Mutations in a minibinder designed against cellulose synthase subunit D

The target is cellulose synthase subunit D from Kerstersia.

Target sequence: MEAKFVQYFRELQSEVSVRPLLEAFGNALSEQLGVADARVFARRVGQSFAESQPLGEATTLDALQNQMNLFWSQLKWGQTTLEETAGALRIVHRFSPLVAALGEKSASWSPAFLEGVYQQWFLSLRLDPRLMVKQASDIDVTGSVEFRLERAAQQAPARSPGLFR

Starting binder sequence: MEPSEEALEEYRRRADYLMENADKMTLEEIEEGIERIDRFMKENGIPHSIKFFFFKLFKESEIREKLQ

The two are predicted to dock like this:
Amino acid sequence: MEAKFVQYFRELQSEVSVRPLLEAFGNALSEQLGVADARVFARRVGQSFAESQPLGEATTLDALQNQMNLFWSQLKWGQTTLEETAGALRIVHRFSPLVAALGEKSASWSPAFLEGVYQQWFLSLRLDPRLMVKQASDIDVTGSVEFRLERAAQQAPARSPGLFR
Amino acid sequence: MEPSEEALEEYRRRADYLMENADKMTLEEIEEGIERIDRFMKENGIPHSIKFFFFKLFKESEIREKLQ
């Protein structure tokens, strides 16, 4: 069977509903891992996801937000607002389907997936890794959650990063 | 309101100068430079460049830690 036909069949199968499977996985992870371990796992999955899903070109924060939202709208995974605040970037993700898909118990850990996604997208834009994306609010019933990109709680004596892109 | 091409060029010149010369400046000089560029951007409706924004975030965090 040619690779083109194999890819076609894989695409057809990906259109079946996998929601009951995702909920079973989410519930099992919630039961078998502590919250901290589940967050580490989810963050790593988010990093891998973002590596496989590079954004289009952007040189301004507005363009970056637009690229993120083109991607999210294709998946129907909500939308992102990027906002400068004093000493941080505020990242608001609205209408994420994570908790609905992975089960209610995942609310405590599944937003770390988005931490990983945003962190990796910023690293691909040459962000200094001493600046970290961290969840800054609980995810609410609509699937909305806030993160902040700011310096981790460690000393960083280094000079500013060089040019990027 | 979209910024003029002249304002965009001036922004790039100021941002590039600060980023290229930060090694030779005190943290106070860098902070003042960032503030002046921020004011110029706001006055002219210039969107944040990703490059300058990441530089600014990192430098502002460094300044906060060293003001002890």
């Amino acid at each position: 069977m040619e690779a083109k036909f194999v890819q076609y069949f894989r695409e057809l199968q990906s259109e079946v509903s996998v929601r009951p499977l995702l909920e079973a996985f989410g519930n099992a992870l919630s039961e078998q891992l502590g919250v901290a371990d589940a967050r580490v796992f989810a963050r790593r999955v988010g990093q891998s996801f973002a590596e496989s899903q590079p954004l289009g070109e952007a040189t301004t924060l507005d363009a970056l937000q637009n690229q993120m939202n083109l991607f999210w709208s294709q998946l129907k995974w909500g939308q992102t607002t990027l906002e400068e605040t004093a000493g941080a970037l505020r990242i608001v993700h609205r209408f994420s389907p994570l908790v609905a898909a992975l089960g209610e118990k995942s609310a405590s850990w599944s937003p770390a997936f988005l931490e990983g996604v945003y962190q990796q997208w910023f690293l691909s834009l040459r962000l200094d890794p001493r600046l970290m994306v961290k969840q800054a609010s609980d995810i609410d019933v609509t699937g909305s959650v806030e993160f902040r990109l700011e310096r981790a709680a460690q000393q960083a004596p280094a000079r500013s990063p060089g040019l990027f892109r | 309101m979209e910024p003029s091409e002249e304002a965009l060029e001036e922004y790039r010149r100021r941002a590039d100068y600060l980023m290229e010369n930060a090694d030779k400046m005190t943290l106070e000089e860098i902070e003042e430079g960032i503030e002046r560029i921020d004011r110029f951007m706001k006055e002219n409706g210039i969107p944040h460049s990703i490059k300058f924004f990441f530089f600014k975030l990192f430098k502002e965090s460094e300044i906060r830690e060293k003001l002890q």

All structures and outcomes described here are computed predictions, with no laboratory measurement behind them.

Trial 1 introduces p.Lys51His into the binder's third helix, where Lys51 has no stable contact with the target. Judged against the starting design, the mutation confers essentially no change in predicted binding. His51 forms a hydrogen bond to the backbone of target Leu125, while binder Ile50 loses contact with target Leu61. The two changes may offset each other, and the starting design remains the best so far.

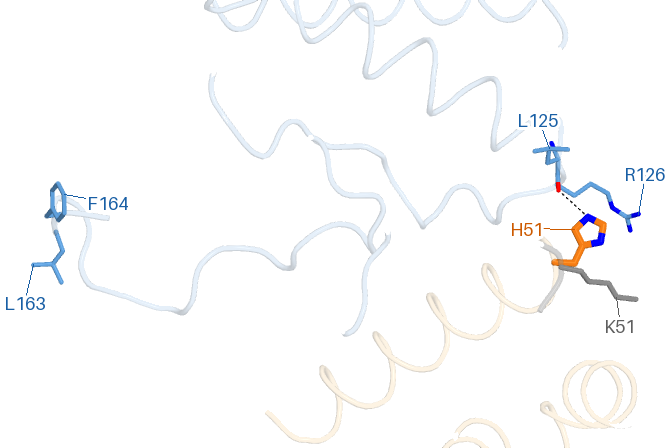
The p.Lys51His site with target Leu125, Arg126, Leu163 and Phe164, showing the old side chain in gray, the new one in orange and target residues in blue. In every panel, a dashed line is a polar contact in that particular model; the text counts only contacts that most of the models share.

Trial 2 tests p.Leu57Gln, on the same helix. Binder Leu57 rests against target Gly87, Ala88 and Leu149. Predicted binding deteriorates sharply versus the best design so far, and the mutation is dropped. The variant cannot be placed reliably on the target, but a polar amide probably suits this nonpolar patch poorly.

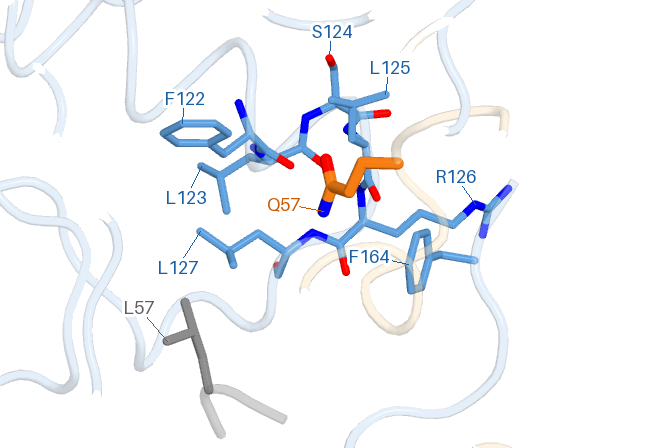
The p.Leu57Gln variant superimposed on the earlier design's pose, with target residues Phe122 to Leu127 and Phe164.

Trial 3 makes p.Phe54Met. Binder Phe54, also in the third helix, sits among target Phe122, Leu125, Leu127 and Leu149. Relative to the best design so far, modelled binding declines, so phenylalanine stays. Met54 keeps three of these partners but loses Leu125, suggesting that a slender chain fills the hydrophobic pocket less well than a ring.

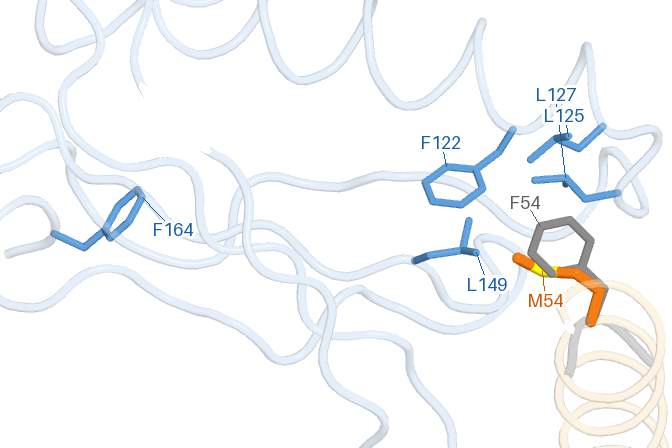
The p.Phe54Met site with target Phe122, Leu125, Leu127 and Leu149.

Trial 4 combines p.Lys51Leu + p.Glu62Arg. Binder Lys51 has no regular partner, and Glu62, farther along the helix, only grazes target Arg151. The variant's predicted grip on the target loosens greatly, and neither mutation is kept. No dependable binding mode emerges. Repulsion between the new arginine and target Arg151 is plausible, but this trial cannot separate the two mutations.

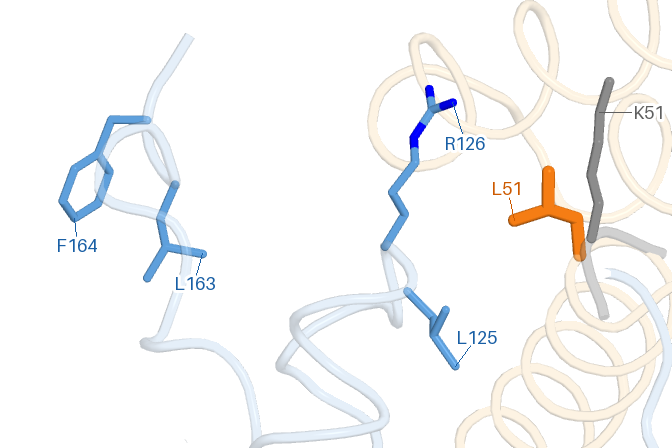
The p.Lys51Leu site of the double variant, with target Leu125, Arg126, Leu163 and Phe164.

Trial 5 tries p.Lys51Met alone, again replacing a lysine that does not engage the target. This variant is predicted to bind about as well as the best design so far and is not adopted. Met51 likewise finds no steady partner, although binder Arg64 gains a hydrogen bond to the backbone of target Gly87. The charge at position 51 appears dispensable.

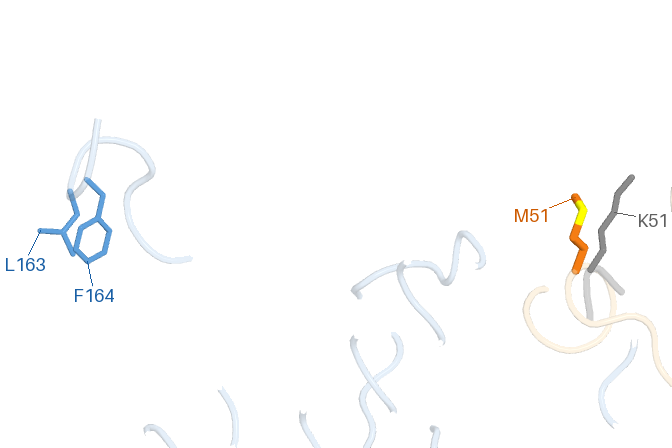
The p.Lys51Met site with target Leu163 and Phe164.

Trial 6 tests p.Phe54Ile, replacing the binder ring that meets target Phe122, Leu125, Leu127 and Leu149. The model suggests that affinity is lower than before, and the mutation is discarded. Ile54 retains only target Leu127 and picks up Leu131. As with methionine, hydrophobicity alone seems insufficient, probably because a smaller side chain cannot span the pocket.

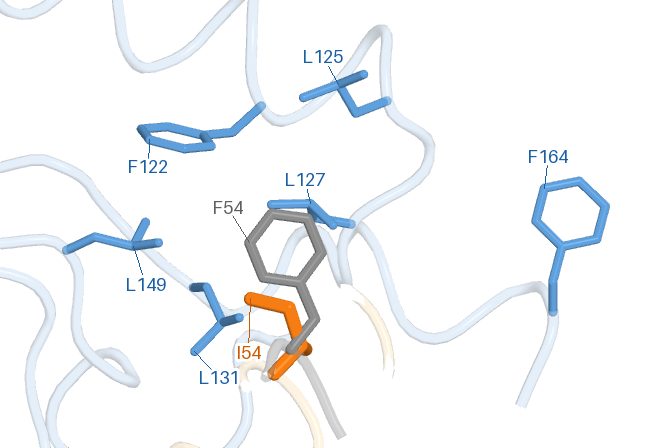
The p.Phe54Ile site with target Phe122, Leu125, Leu127, Leu131 and Leu149.

Trial 7 makes p.Leu57Phe, at the binder leucine lying against target Gly87, Ala88 and Leu149. Judged against the best design so far, it confers greatly diminished predicted binding, so leucine stays. The variant's position on the target is too uncertain to assign contacts. Together with the glutamine result, this suggests a snug site that needs both the nonpolar character and the shape of leucine.

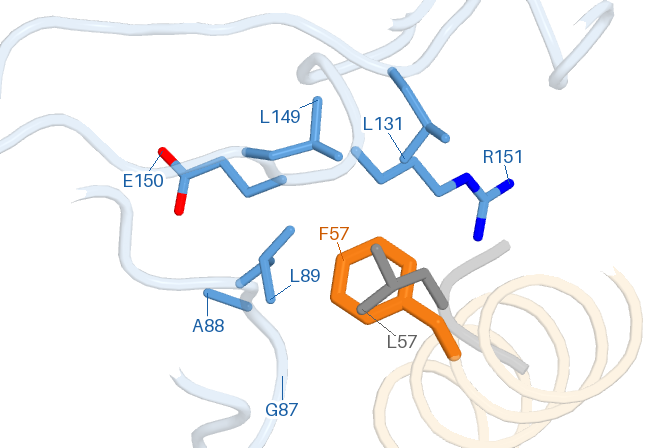
The p.Leu57Phe site with target Gly87, Ala88, Leu89, Leu131 and Leu149.

Trial 8 introduces p.Glu62Val, where the binder glutamate only brushes target Arg151. Computed binding falls steeply versus the best design so far, and the mutation is set aside. No reliable arrangement of the complex is found, and so light a contact does not explain so large a loss. Both replacements of Glu62 remove a negative charge near target Arg151, so electrostatic attraction may matter here.

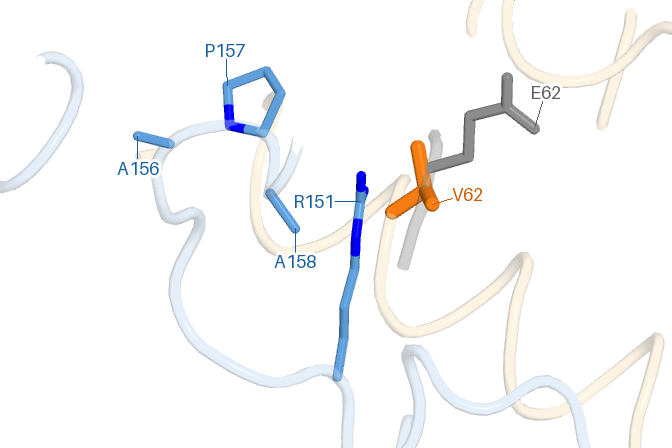
The p.Glu62Val site with target Arg151, Ala156, Pro157 and Ala158.

Trial 9 tests p.Ile50Leu, early in the third helix. Binder Ile50 nestles against target Ala58, Thr59, Thr60, Leu61, Leu64 and Leu125, and its backbone hydrogen-bonds to that of Thr59. Relative to the best design so far, predicted binding deteriorates, and isoleucine is retained. Leu50 preserves these contacts except for target Leu125, while binder His48 stops packing against target Leu61 and Glu84. Moving the side chain's branch point probably disturbs the fit of this whole segment.

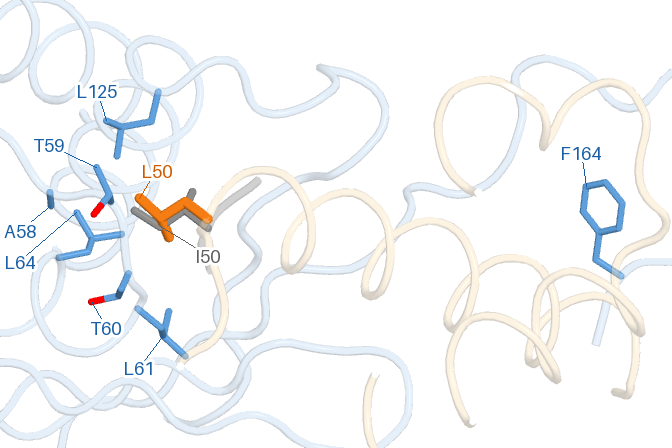
The p.Ile50Leu site with target Ala58, Thr59, Thr60, Leu61, Leu64 and Leu125.

Trial 10 makes p.Phe55Tyr, at a position in the third helix with no persistent target contact. The modelled grip neither tightens nor loosens appreciably, and the mutation is not carried forward. Tyr55 also stays out of the interface, which presumably leaves its hydroxyl nothing to contribute.

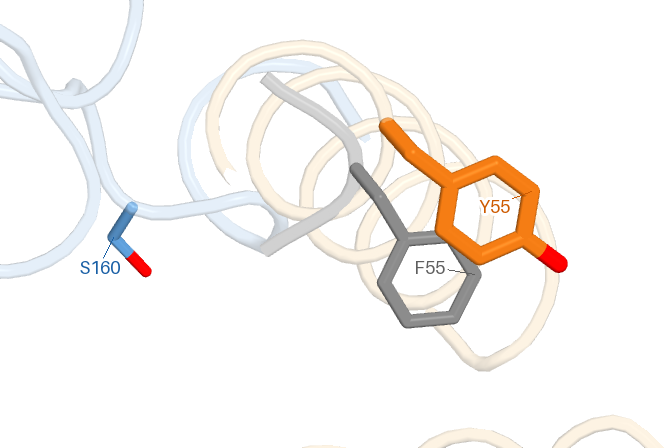
The p.Phe55Tyr site with target Ser160.

Trial 11 tries p.Lys59His, at another helical binder residue without a steady partner. The variant is expected to bind about as well as the best design so far, which stays unchanged. His59 makes no lasting contact either. Elsewhere, binder Ser61 gains a hydrogen bond to the backbone of target Gly87, and binder Glu62 a salt bridge with target Arg151, but neither brings an evident benefit.

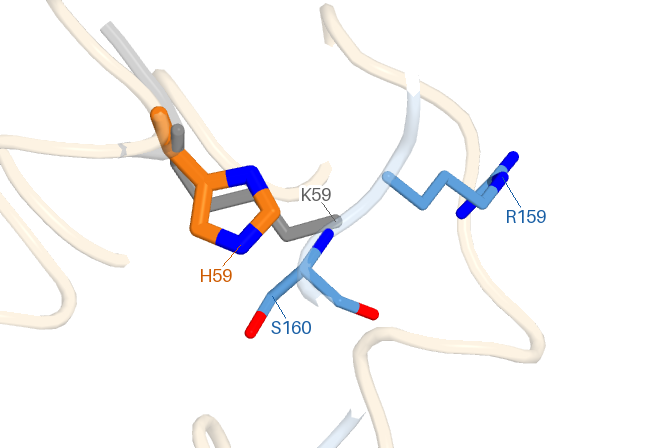
The p.Lys59His site with target Arg159 and Ser160.

Trial 12 introduces p.His48Lys in the loop before the third helix. Binder His48 lies against target Leu61 and Glu84, with a backbone-to-backbone hydrogen bond to the former and a hydrogen bond to the latter. The model suggests that affinity is higher than before, and this variant becomes the best design so far. Lys48 keeps the packing and the backbone bond, and now forms a salt bridge with target Glu84. A fully charged amine probably complements that carboxylate better than a mostly neutral histidine does.

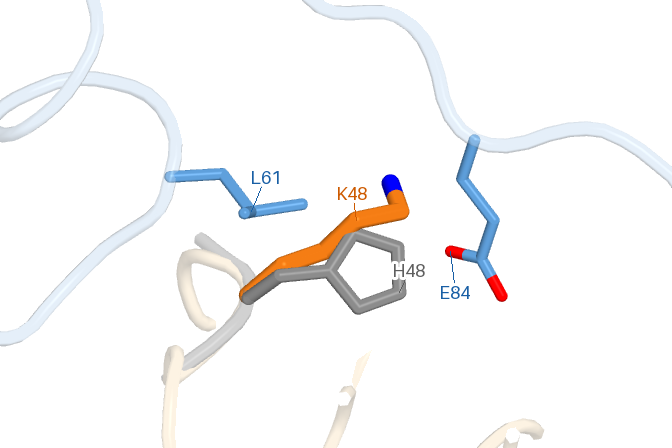
The p.His48Lys site with target Leu61 and Glu84.

Trial 13 adds p.Phe53Leu + p.Phe54Trp to that design. Binder Phe53 touches target Leu61, Glu84 and Leu89, while Phe54 here touches Phe122, Leu125 and Leu127. Judged against the best design so far, the pair confers improved predicted binding, and both mutations are carried forward. Leu53 keeps target Leu61 and Glu84 but gives up Leu89. Trp54 contacts target Leu89, Phe122, Leu127 and Leu149 and hydrogen-bonds to the backbone of Leu125, while binder Ile50 loses target Leu61. The indole may fill the pocket more completely, with the smaller leucine making room, but neither mutation is tested alone.

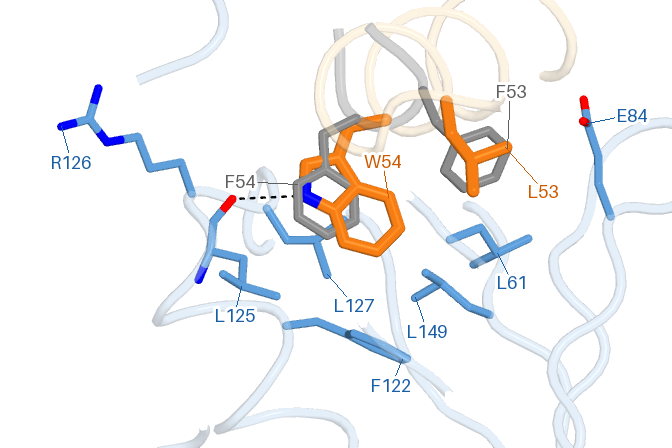
The p.Phe53Leu + p.Phe54Trp sites with target Leu61, Glu84, Phe122, Leu125, Leu127 and Leu149.

Trial 14 tests p.Phe58Tyr. Binder Phe58, one helical turn beyond position 54, lies against target Asp128, Arg130, Leu131 and Arg151. Predicted binding holds steady versus the best design so far, and phenylalanine is kept. Tyr58 still meets target Asp128 and Arg130 and hydrogen-bonds to Arg130, but loses Leu131 and Arg151. The polar gain may simply balance the lost packing.

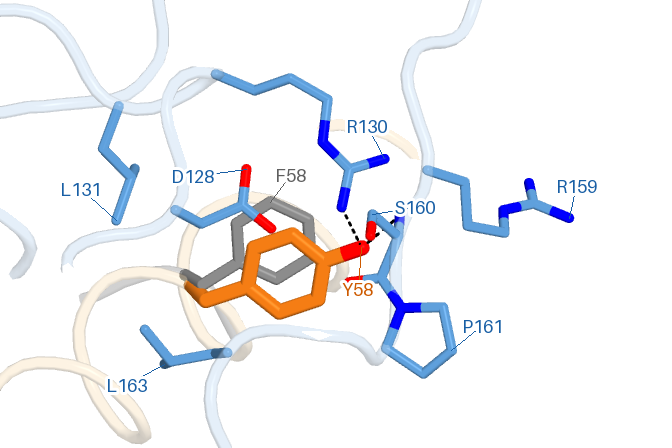
The p.Phe58Tyr site with target Asp128, Arg130 and Leu131.

Trial 15 makes p.Ser61Gly, at a serine in the binder's third helix that sits against target Arg151. Relative to the best design so far, computed binding improves, and the mutation is adopted. Gly61 scarcely contacts the arginine, but binder Glu62 now packs against it. Although glycine usually destabilizes helices, removing the side chain may let target Arg151 settle closer to the glutamate.

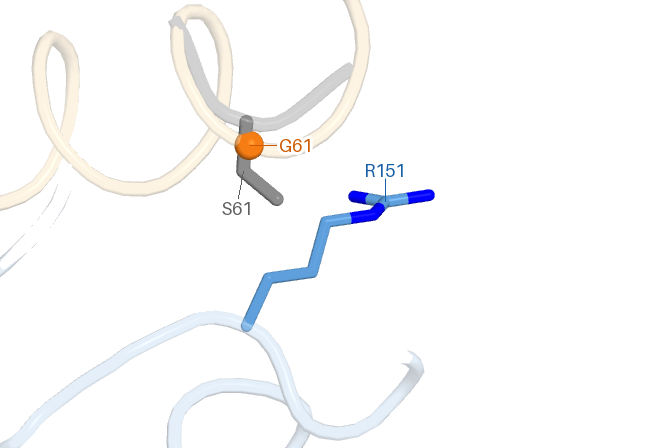
The p.Ser61Gly site with target Arg151.

Trial 16 repeats p.Phe58Tyr in the design carrying Gly61, where binder Phe58 still touches target Asp128, Arg130, Leu131 and Arg151. The predicted grip on the target is about the same, and the mutation is not retained. Tyr58 loses only target Leu131 and this time hydrogen-bonds to Arg151, while binder Glu60 gains contact with target Gly87. In both backgrounds, the new hydrogen bond seems to offer no net advantage.

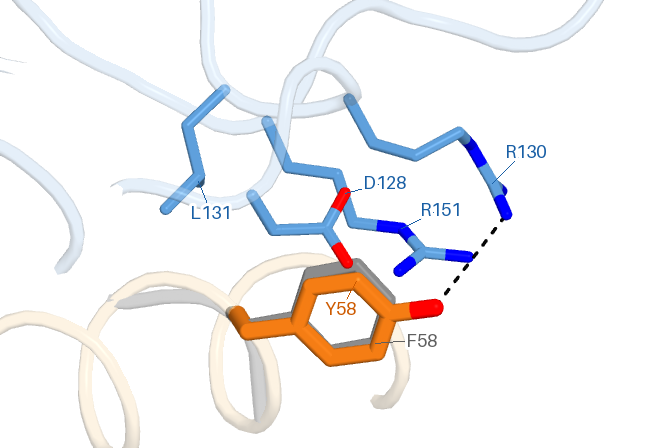
The p.Phe58Tyr site with target Asp128, Arg130, Leu131 and Arg151.

The best design overall is that of trial 15, carrying p.His48Lys + p.Phe53Leu + p.Phe54Trp + p.Ser61Gly. It is predicted to bind far better than the starting design, and its interface is modelled with confidence.

Final binder sequence: MEPSEEALEEYRRRADYLMENADKMTLEEIEEGIERIDRFMKENGIPKSIKFLWFKLFKEGEIREKLQ

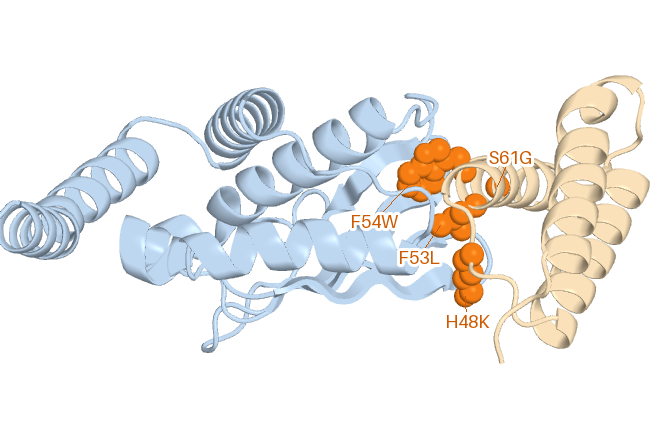
The whole final complex, with the target in pale blue, the binder in pale orange and side chains that differ from the start as orange spheres.

Against this target, the predictions favor a helix with a closely fitted hydrophobic face and complementary charges at either end. Binder position 50 prefers isoleucine to leucine against target Ala58 to Thr60 and Leu64. Position 54 favors a large aromatic among target Phe122, Leu127 and Leu149, and does best as tryptophan, bonded to the backbone of target Leu125, when paired with binder Leu53. Position 57 favors leucine against target Gly87, Ala88 and Leu149, whereas position 58 accepts phenylalanine or tyrosine.

At one end, the predictions favor lysine at binder position 48, joining Lys56 in salt bridges to target Glu84. At the other, they favor glycine at 61 and glutamate at 62, beside the salt bridge from binder Glu65 to target Arg151. They argue against smaller nonaromatic residues at 54, polar or bulkier residues at 57, and loss of the acid at 62. The single mutations tried at binder positions 51, 55 and 59 offer no predicted gain.